A minibinder against a Marinimicrobia OB-fold protein

The starting design is a 91-residue helical minibinder that rests its second and third helices against a helical stretch of the target, an OB-fold nucleic acid binding domain-containing protein from a Marinimicrobia bacterium. Nothing here is measured in the lab: the structures are computed, and each effect is judged from the predicted interface.

Target sequence: MGAYGFFLHQKEETKFTDKPSLTISSKDLFWRFEVGEGNNIVGEIVSVSGMITDISDSSISLNNSVICWIEKNSFEKRLNKNDTISLRGRCLGFDKNQKKVQLDYIKILDS

Starting design: SEEDMSDPELIAVLAELLEAHKGYAQRFLRAFARGDSEETLERIFNTVEAIARRFARLVLQLVDQGASDATLAELMVLVKEMNGYYEAITS

The interface centers on the target's Trp31 and Val35. From binder helix 2, Val59, Leu60 and Val63 lie against the tryptophan, and from helix 3 so do Leu72, Leu75, Met76 and Val79. The target's Val35 is covered by the binder's Ala56, Val59, Leu60 and Val79. Around this hydrophobic center, binder Asn83 hydrogen bonds to the backbone of target Glu34, binder Asp64 sits near target Asp28, and binder Lys80 sits near target Lys99. Each trial mutates the best design so far and is compared with it.

Trial 1 makes the mutation D64R in helix 2, and predicted binding is improved. The binder's Asp64 held a negative charge close to the target's Asp28. Arginine instead lies against Asp28 and forms a salt bridge with it. It also comes near the target's positively charged Arg32, and binder Val63 loses its contact with Asp28, but turning a repulsion into an attraction apparently outweighs both. D64R is carried forward.

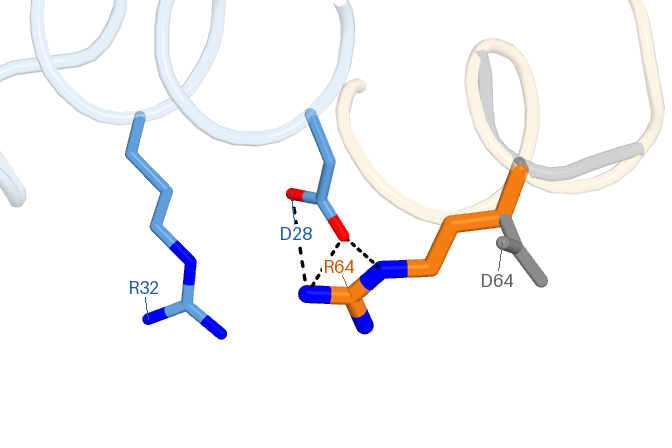
D64R beside target Asp28 and Arg32, with the old binder overlaid on the new pose, the old side chain in gray, the new one in orange and target residues in blue. Here and below, any dashes link polar atoms that lie close in one sampled model; the text follows the consensus of the predictions, so the two can differ.

In trial 2, E42W leaves predicted binding essentially unchanged. The binder's Glu42, in helix 2 and away from the central patch, only grazes the target's Phe7. Tryptophan settles against that ring, and binder Tyr86 gains a hydrogen bond to target Tyr4. These extra contacts near the target's N-terminus seem to count for little, and the mutation is not kept.

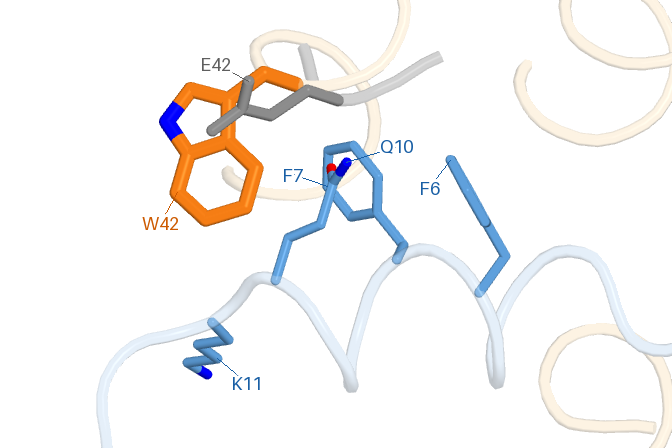
E42W with target Phe6, Phe7, Gln10 and Lys11.

Trial 3 tests L75N in helix 3, which is disfavored by the calculation. The binder's leucine and the asparagine that replaces it both touch the target's Trp31, so no contact is simply lost. A likely cost is placing a polar amide in hydrophobic surroundings, where it gives up water without gaining a hydrogen bond to the target. Asparagine is also a poor helix former.

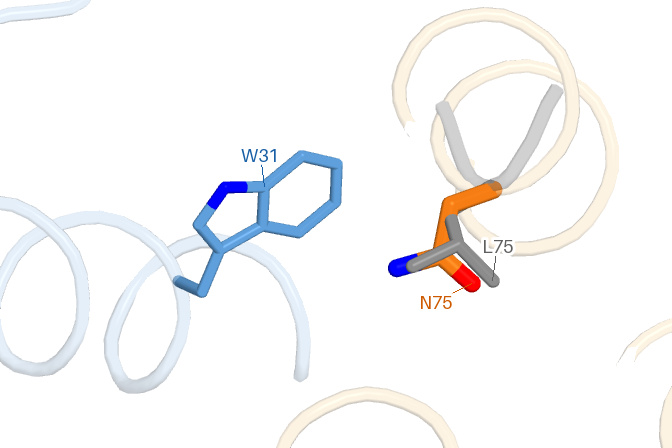
L75N next to target Trp31.

A56M, in trial 4, is predicted to be very harmful. In the best design so far, the small Ala56 of binder helix 2 fits against the target's Val35 and Glu37. With methionine the complex can no longer be modelled with confidence, so there are no new contacts to read. The helix probably approaches the target too closely here to leave room for a long side chain, even a hydrophobic one.

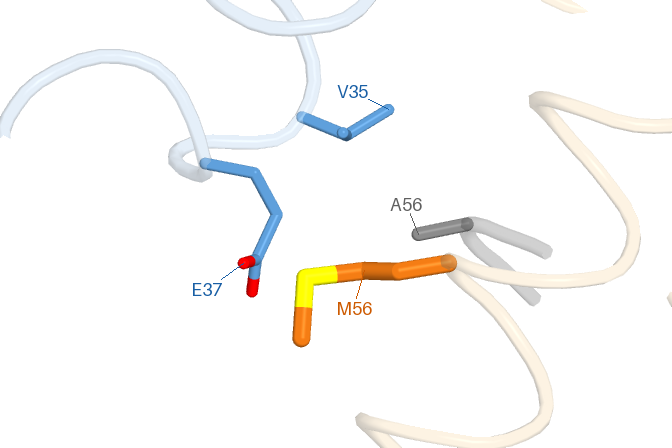
A56M with target Val35 and Glu37.

Trial 5 tries E42Q, and the calculation shows no real preference. Where the binder's glutamate only brushed target Phe7, glutamine rests on it and hydrogen bonds to target Lys11. Elsewhere, binder Lys80 is drawn close to the like-charged target Lys99. As with tryptophan, more contact at position 42 brings no evident benefit, and Glu42 stays.

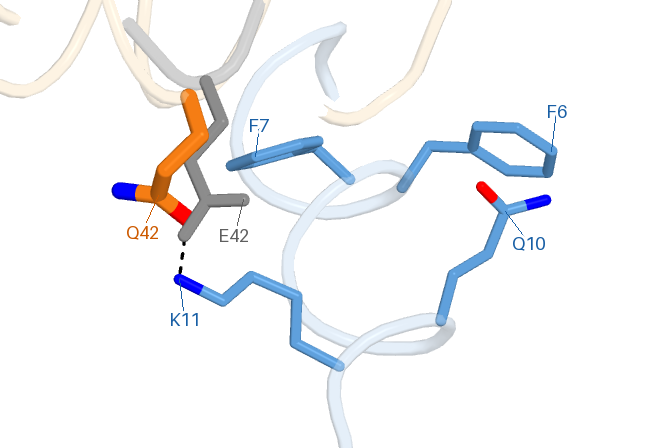
E42Q with target Phe6, Phe7, Gln10 and Lys11.

With M76F, trial 6 gives a predicted loss. Met76, in binder helix 3, lies across the target's Phe30, Trp31 and Glu34. Phenylalanine reaches the same residues, and binder Leu41 picks up a contact with target Phe7, so the contacts alone do not explain the result. A flexible methionine may follow this surface better than a rigid ring can.

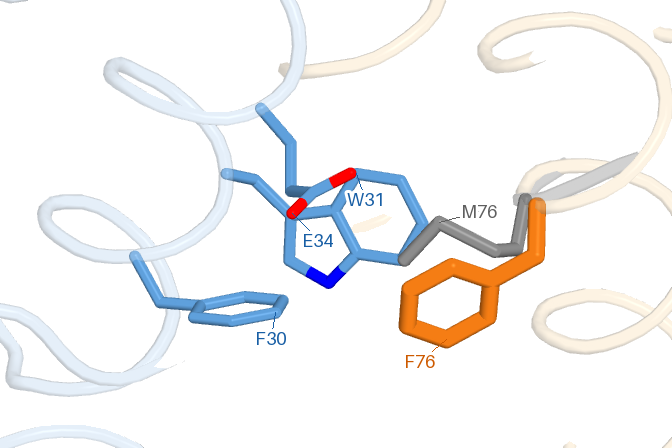
M76F against target Phe30, Trp31 and Glu34.

Trial 7 introduces L60I in helix 2, which is expected to reduce affinity. Both residues touch the target's Trp31, Arg32 and Val35, and they are equal in size. The difference is presumably one of shape: isoleucine branches next to the backbone, which may fit this central spot less well and is somewhat less comfortable in a helix.

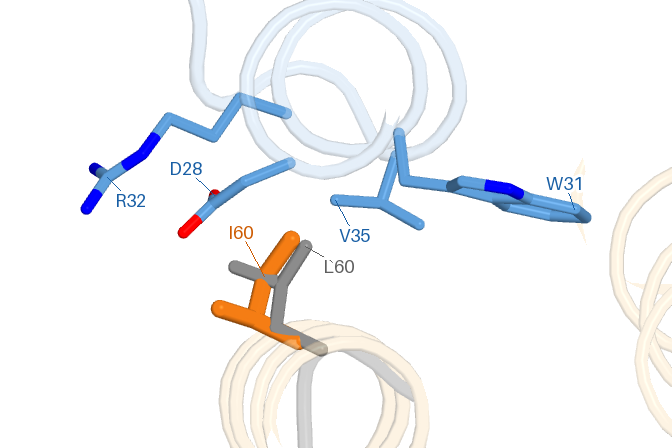
L60I among target Asp28, Trp31, Arg32 and Val35.

Trial 8 combines A56E and L60E, and predicted binding is greatly reduced. The binder's Ala56 and Leu60 both help cover target Val35, with the leucine also on Trp31 and Arg32. The variant has no reliable placement on the target. Burying carboxylates on a hydrophobic patch should be costly, and Glu56 would also be near the target's Glu37, but the damage cannot be divided between the two mutations.

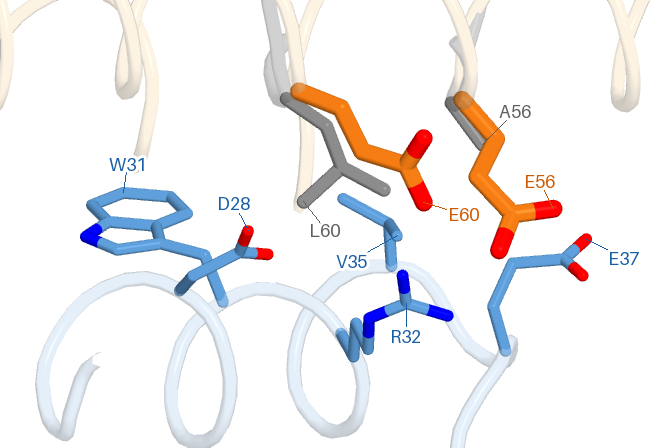
A56E and L60E, overlaid on the earlier design's pose, with target Asp28, Trp31, Arg32, Val35 and Glu37.

The mutation in trial 9, F45A, is predicted to be harmless, though it brings no gain and is not kept. Phe45 in binder helix 2 rests on the target's Phe7, whereas alanine makes no consistent contact with the target. That a whole aromatic ring can go with so little effect suggests this contact carries little of the interface.

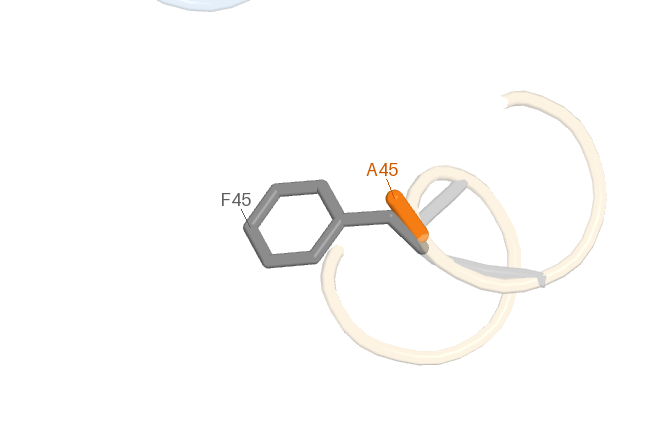
F45A, with the old binder overlaid on the new pose and no target residue near enough to draw.

In trial 10, E42Y and L72Q together are disfavored by the calculation. The binder's Tyr42 lies on target Phe7, which the glutamate hardly reached. In helix 3, Gln72 keeps the leucine's contact with target Trp31 and adds a hydrogen bond to it, while binder Phe32 loses touch with target Ala3. Since other mutations at position 42 made little difference, the polar residue beside Trp31 is the likelier cause, although neither mutation is tested alone.

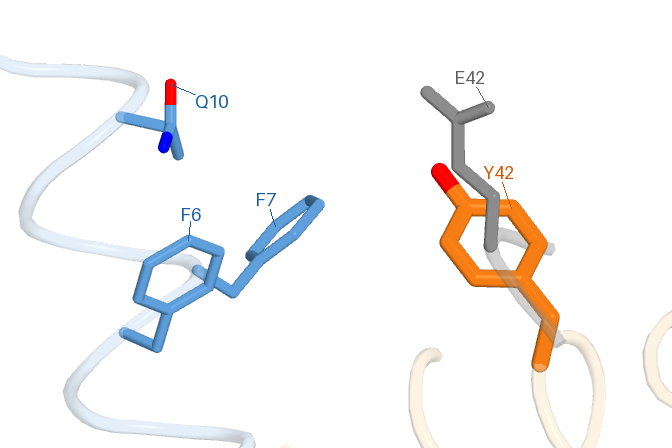
E42Y with target Phe6, Phe7 and Gln10.

Trial 11 makes T90Q at the end of helix 3, with predicted binding about the same. The binder's threonine only skims the target's Tyr4. Glutamine lies against it, and its backbone hydrogen bonds to the backbone of target Gly2. Chain ends are often mobile, which may be why contacts between them earn so little. Thr90 stays.

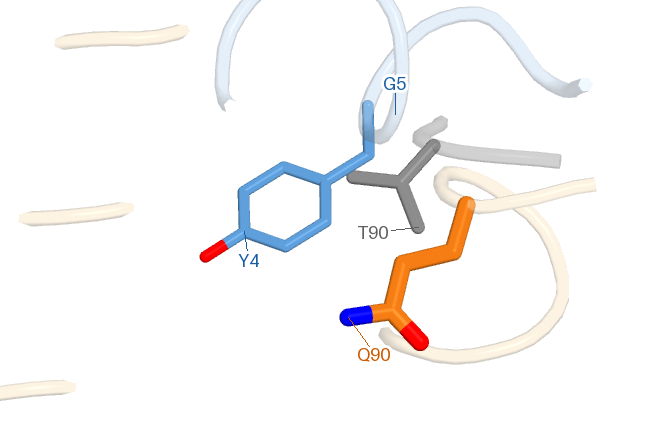
T90Q near target Tyr4 and Gly5.

Trial 12 tests L75A, a predicted gain. The binder's leucine lay against target Trp31, while alanine scarcely reaches it. Binder Leu41 gains a contact with target Phe7, binder Lys80 comes close to target Lys99, and binder Val79 leaves target Glu34, none of which clearly explains the improvement. Taken with L75N, the result suggests that leucine's bulk is dispensable and that asparagine suffered from its polarity or poor helix preference. A small, helix-friendly residue may let its neighbors settle better around the tryptophan. L75A joins D64R in the best design so far.

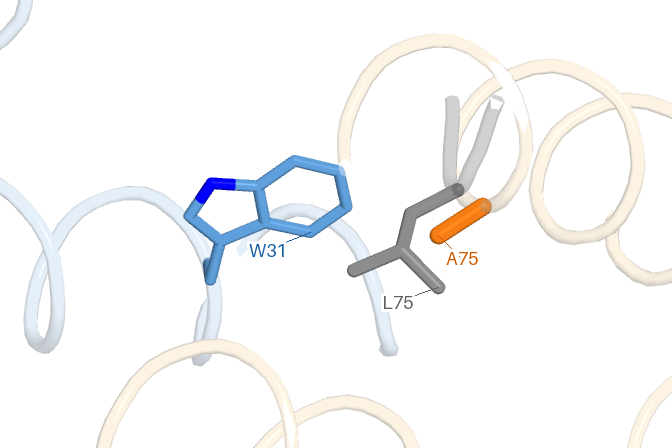
L75A next to target Trp31.

F45M, in trial 13, is neutral in the calculation and is not kept. The binder's Phe45 now touches the target's Tyr4 and Phe7, and methionine holds on to neither. Binder Phe28 also loses target Ala3 and Phe7, and binder Phe32 loses target Phe6. Shedding all this at no evident cost again points to a minor role for the target's N-terminal segment.

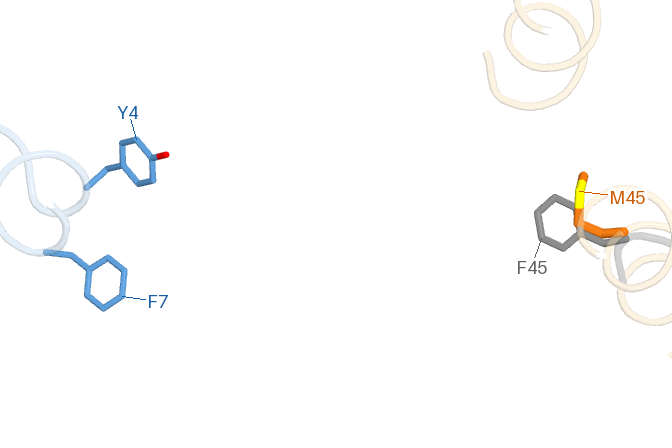
F45M with target Tyr4 and Phe7.

Trial 14 pairs R27E with A52K, and the combination is expected to enhance affinity. Binder position 27, in helix 1, makes no lasting target contact as either arginine or glutamate. In helix 2, Ala52 also made none, but lysine reaches out to hydrogen bond with the backbone of target Val35. Binder Phe28 and Phe32 meanwhile lose contacts near the target's N-terminus. The new bond is a plausible source of the gain, since free carbonyls at the end of a helix suit a positive donor, but an indirect effect of R27E cannot be excluded. Both mutations are carried forward.

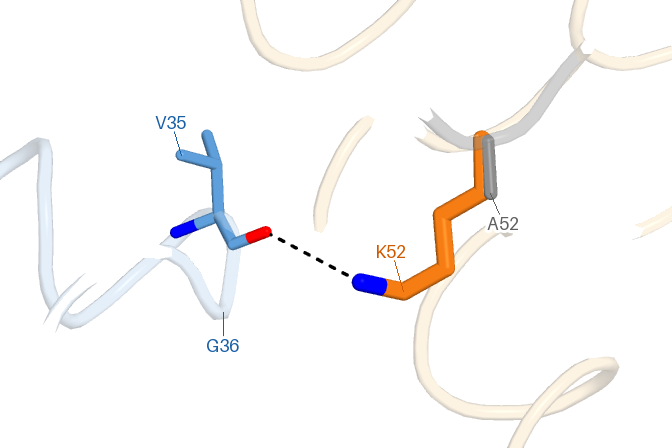
A52K with target Val35 and Gly36.

In trial 15, E3A and E38D leave predicted binding more or less where it was. Binder position 3 is in the N-terminal loop and position 38 is in helix 2, and neither touches the target consistently before or after mutation. Little effect is what one would anticipate away from the interface, and neither is kept.

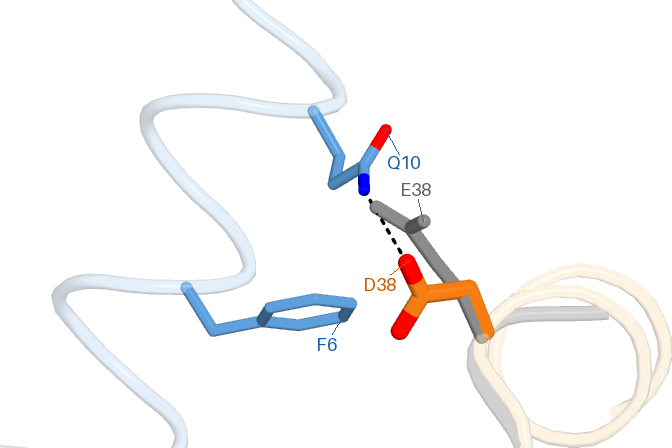
E38D with target Phe6 and Gln10, the old binder overlaid on the new pose.

Trial 16 brings together V63F and R64M in helix 2, for a large predicted loss. The binder's Val63 fits against target Lys27 and Trp31, and Arg64 supplies the salt bridge to target Asp28. No trustworthy pose emerges for the variant. Phenylalanine may be too large for the valine's space, and methionine cannot form a salt bridge, but their separate shares are unknown.

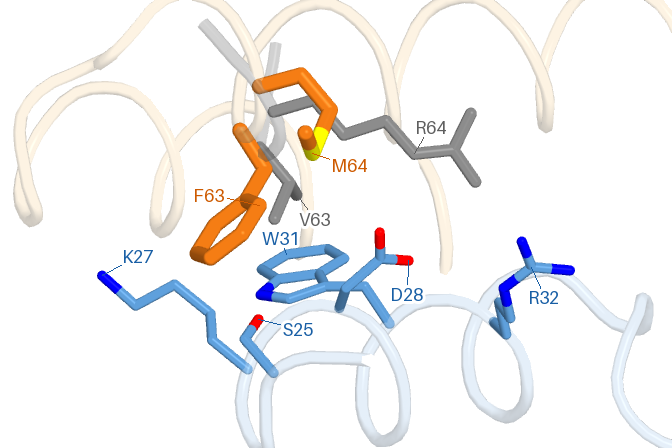
V63F and R64M, overlaid on the earlier design's pose, with target Ser25, Lys27, Asp28, Trp31 and Arg32.

R64Y alone, in trial 17, is predicted to be harmful. Unlike the binder's arginine, tyrosine keeps no stable contact with the target. The like-charge approach to target Arg32 goes, but so do the packing and salt bridge with target Asp28, which appear to matter more.

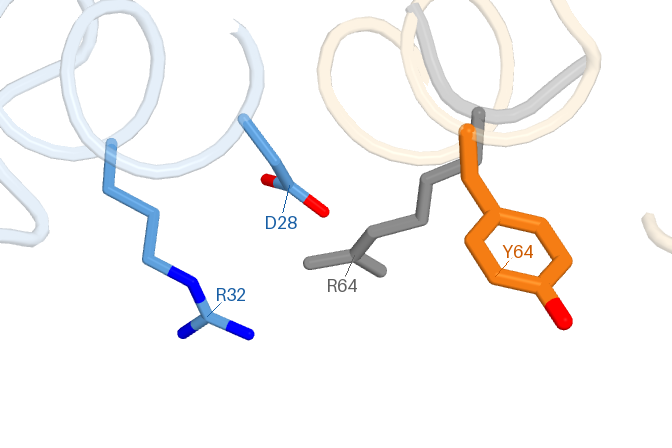
R64Y with target Asp28 and Arg32.

Trial 18 tries R64I, and predicted binding is reduced. Isoleucine is shorter than arginine and uncharged, and it only just reaches the target's Asp28. A new salt bridge between binder Glu87 and target Lys96 does not make up the difference. Together with the aspartate and tyrosine results, this suggests that position 64 is best served by a positive charge with enough reach to meet Asp28.

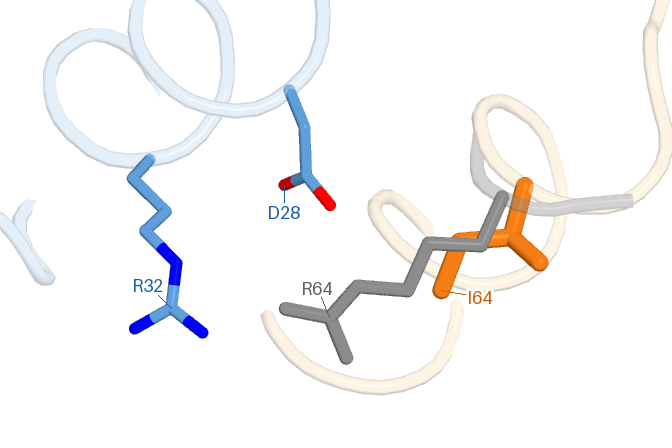
R64I with target Asp28 and Arg32.

Trial 19 makes V79E in helix 3, which is strongly disfavored by the calculation. The binder's Val79 sits against target Val35, and with glutamate the prediction finds no convincing binding pose. The likely reason is that a negative charge is forced into the hydrophobic center, close to the target's own Glu34.

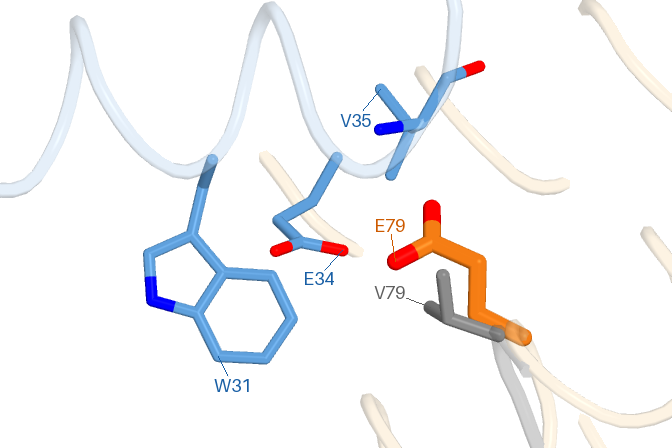
V79E, overlaid on the earlier design's pose, with target Trp31, Glu34 and Val35.

The best design overall is the one from trial 14, carrying R27E, A52K, D64R and L75A. Its modelled interface is confident, and its predicted binding is much improved over the start.

Final design: SEEDMSDPELIAVLAELLEAHKGYAQEFLRAFARGDSEETLERIFNTVEAIKRRFARLVLQLVRQGASDATLAEAMVLVKEMNGYYEAITS

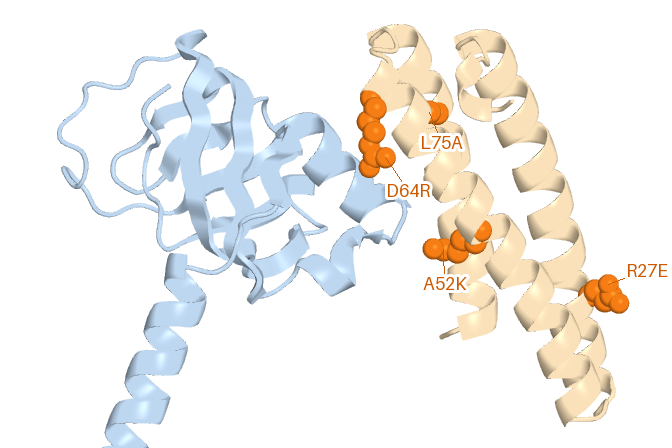
The final complex, with the target in pale blue, the binder in pale orange and side chains that differ from the start as orange spheres.

The predictions favor a binder that surrounds the target's Trp31 and Val35 with closely fitted nonpolar side chains. In this design they are Ala56, Val59, Leu60 and Val63 in helix 2 and Leu72, Met76 and Val79 in helix 3. Shape seems to matter as well as hydrophobicity: alanine is preferred to methionine at 56, leucine to isoleucine at 60, methionine to phenylalanine at 76, and alanine to both leucine and asparagine at 75. The evidence for keeping valine at 63 and leucine at 72 comes only from paired mutations, and Val59 is untested.

At the rim, the calculations favor arginine at binder position 64 to pair with target Asp28. They probably also favor lysine at 52 to reach the backbone of target Val35, though it is only seen together with R27E. Binder Asn83 keeps its hydrogen bond to the backbone of target Glu34, but its worth is untested. What the predictions disfavor is negative charge or extra bulk in the hydrophobic center, a polar amide beside Trp31, and loss of the positive charge facing Asp28. Adding or removing contacts with the target's N-terminal segment through binder positions 42, 45 and 90 makes little predicted difference.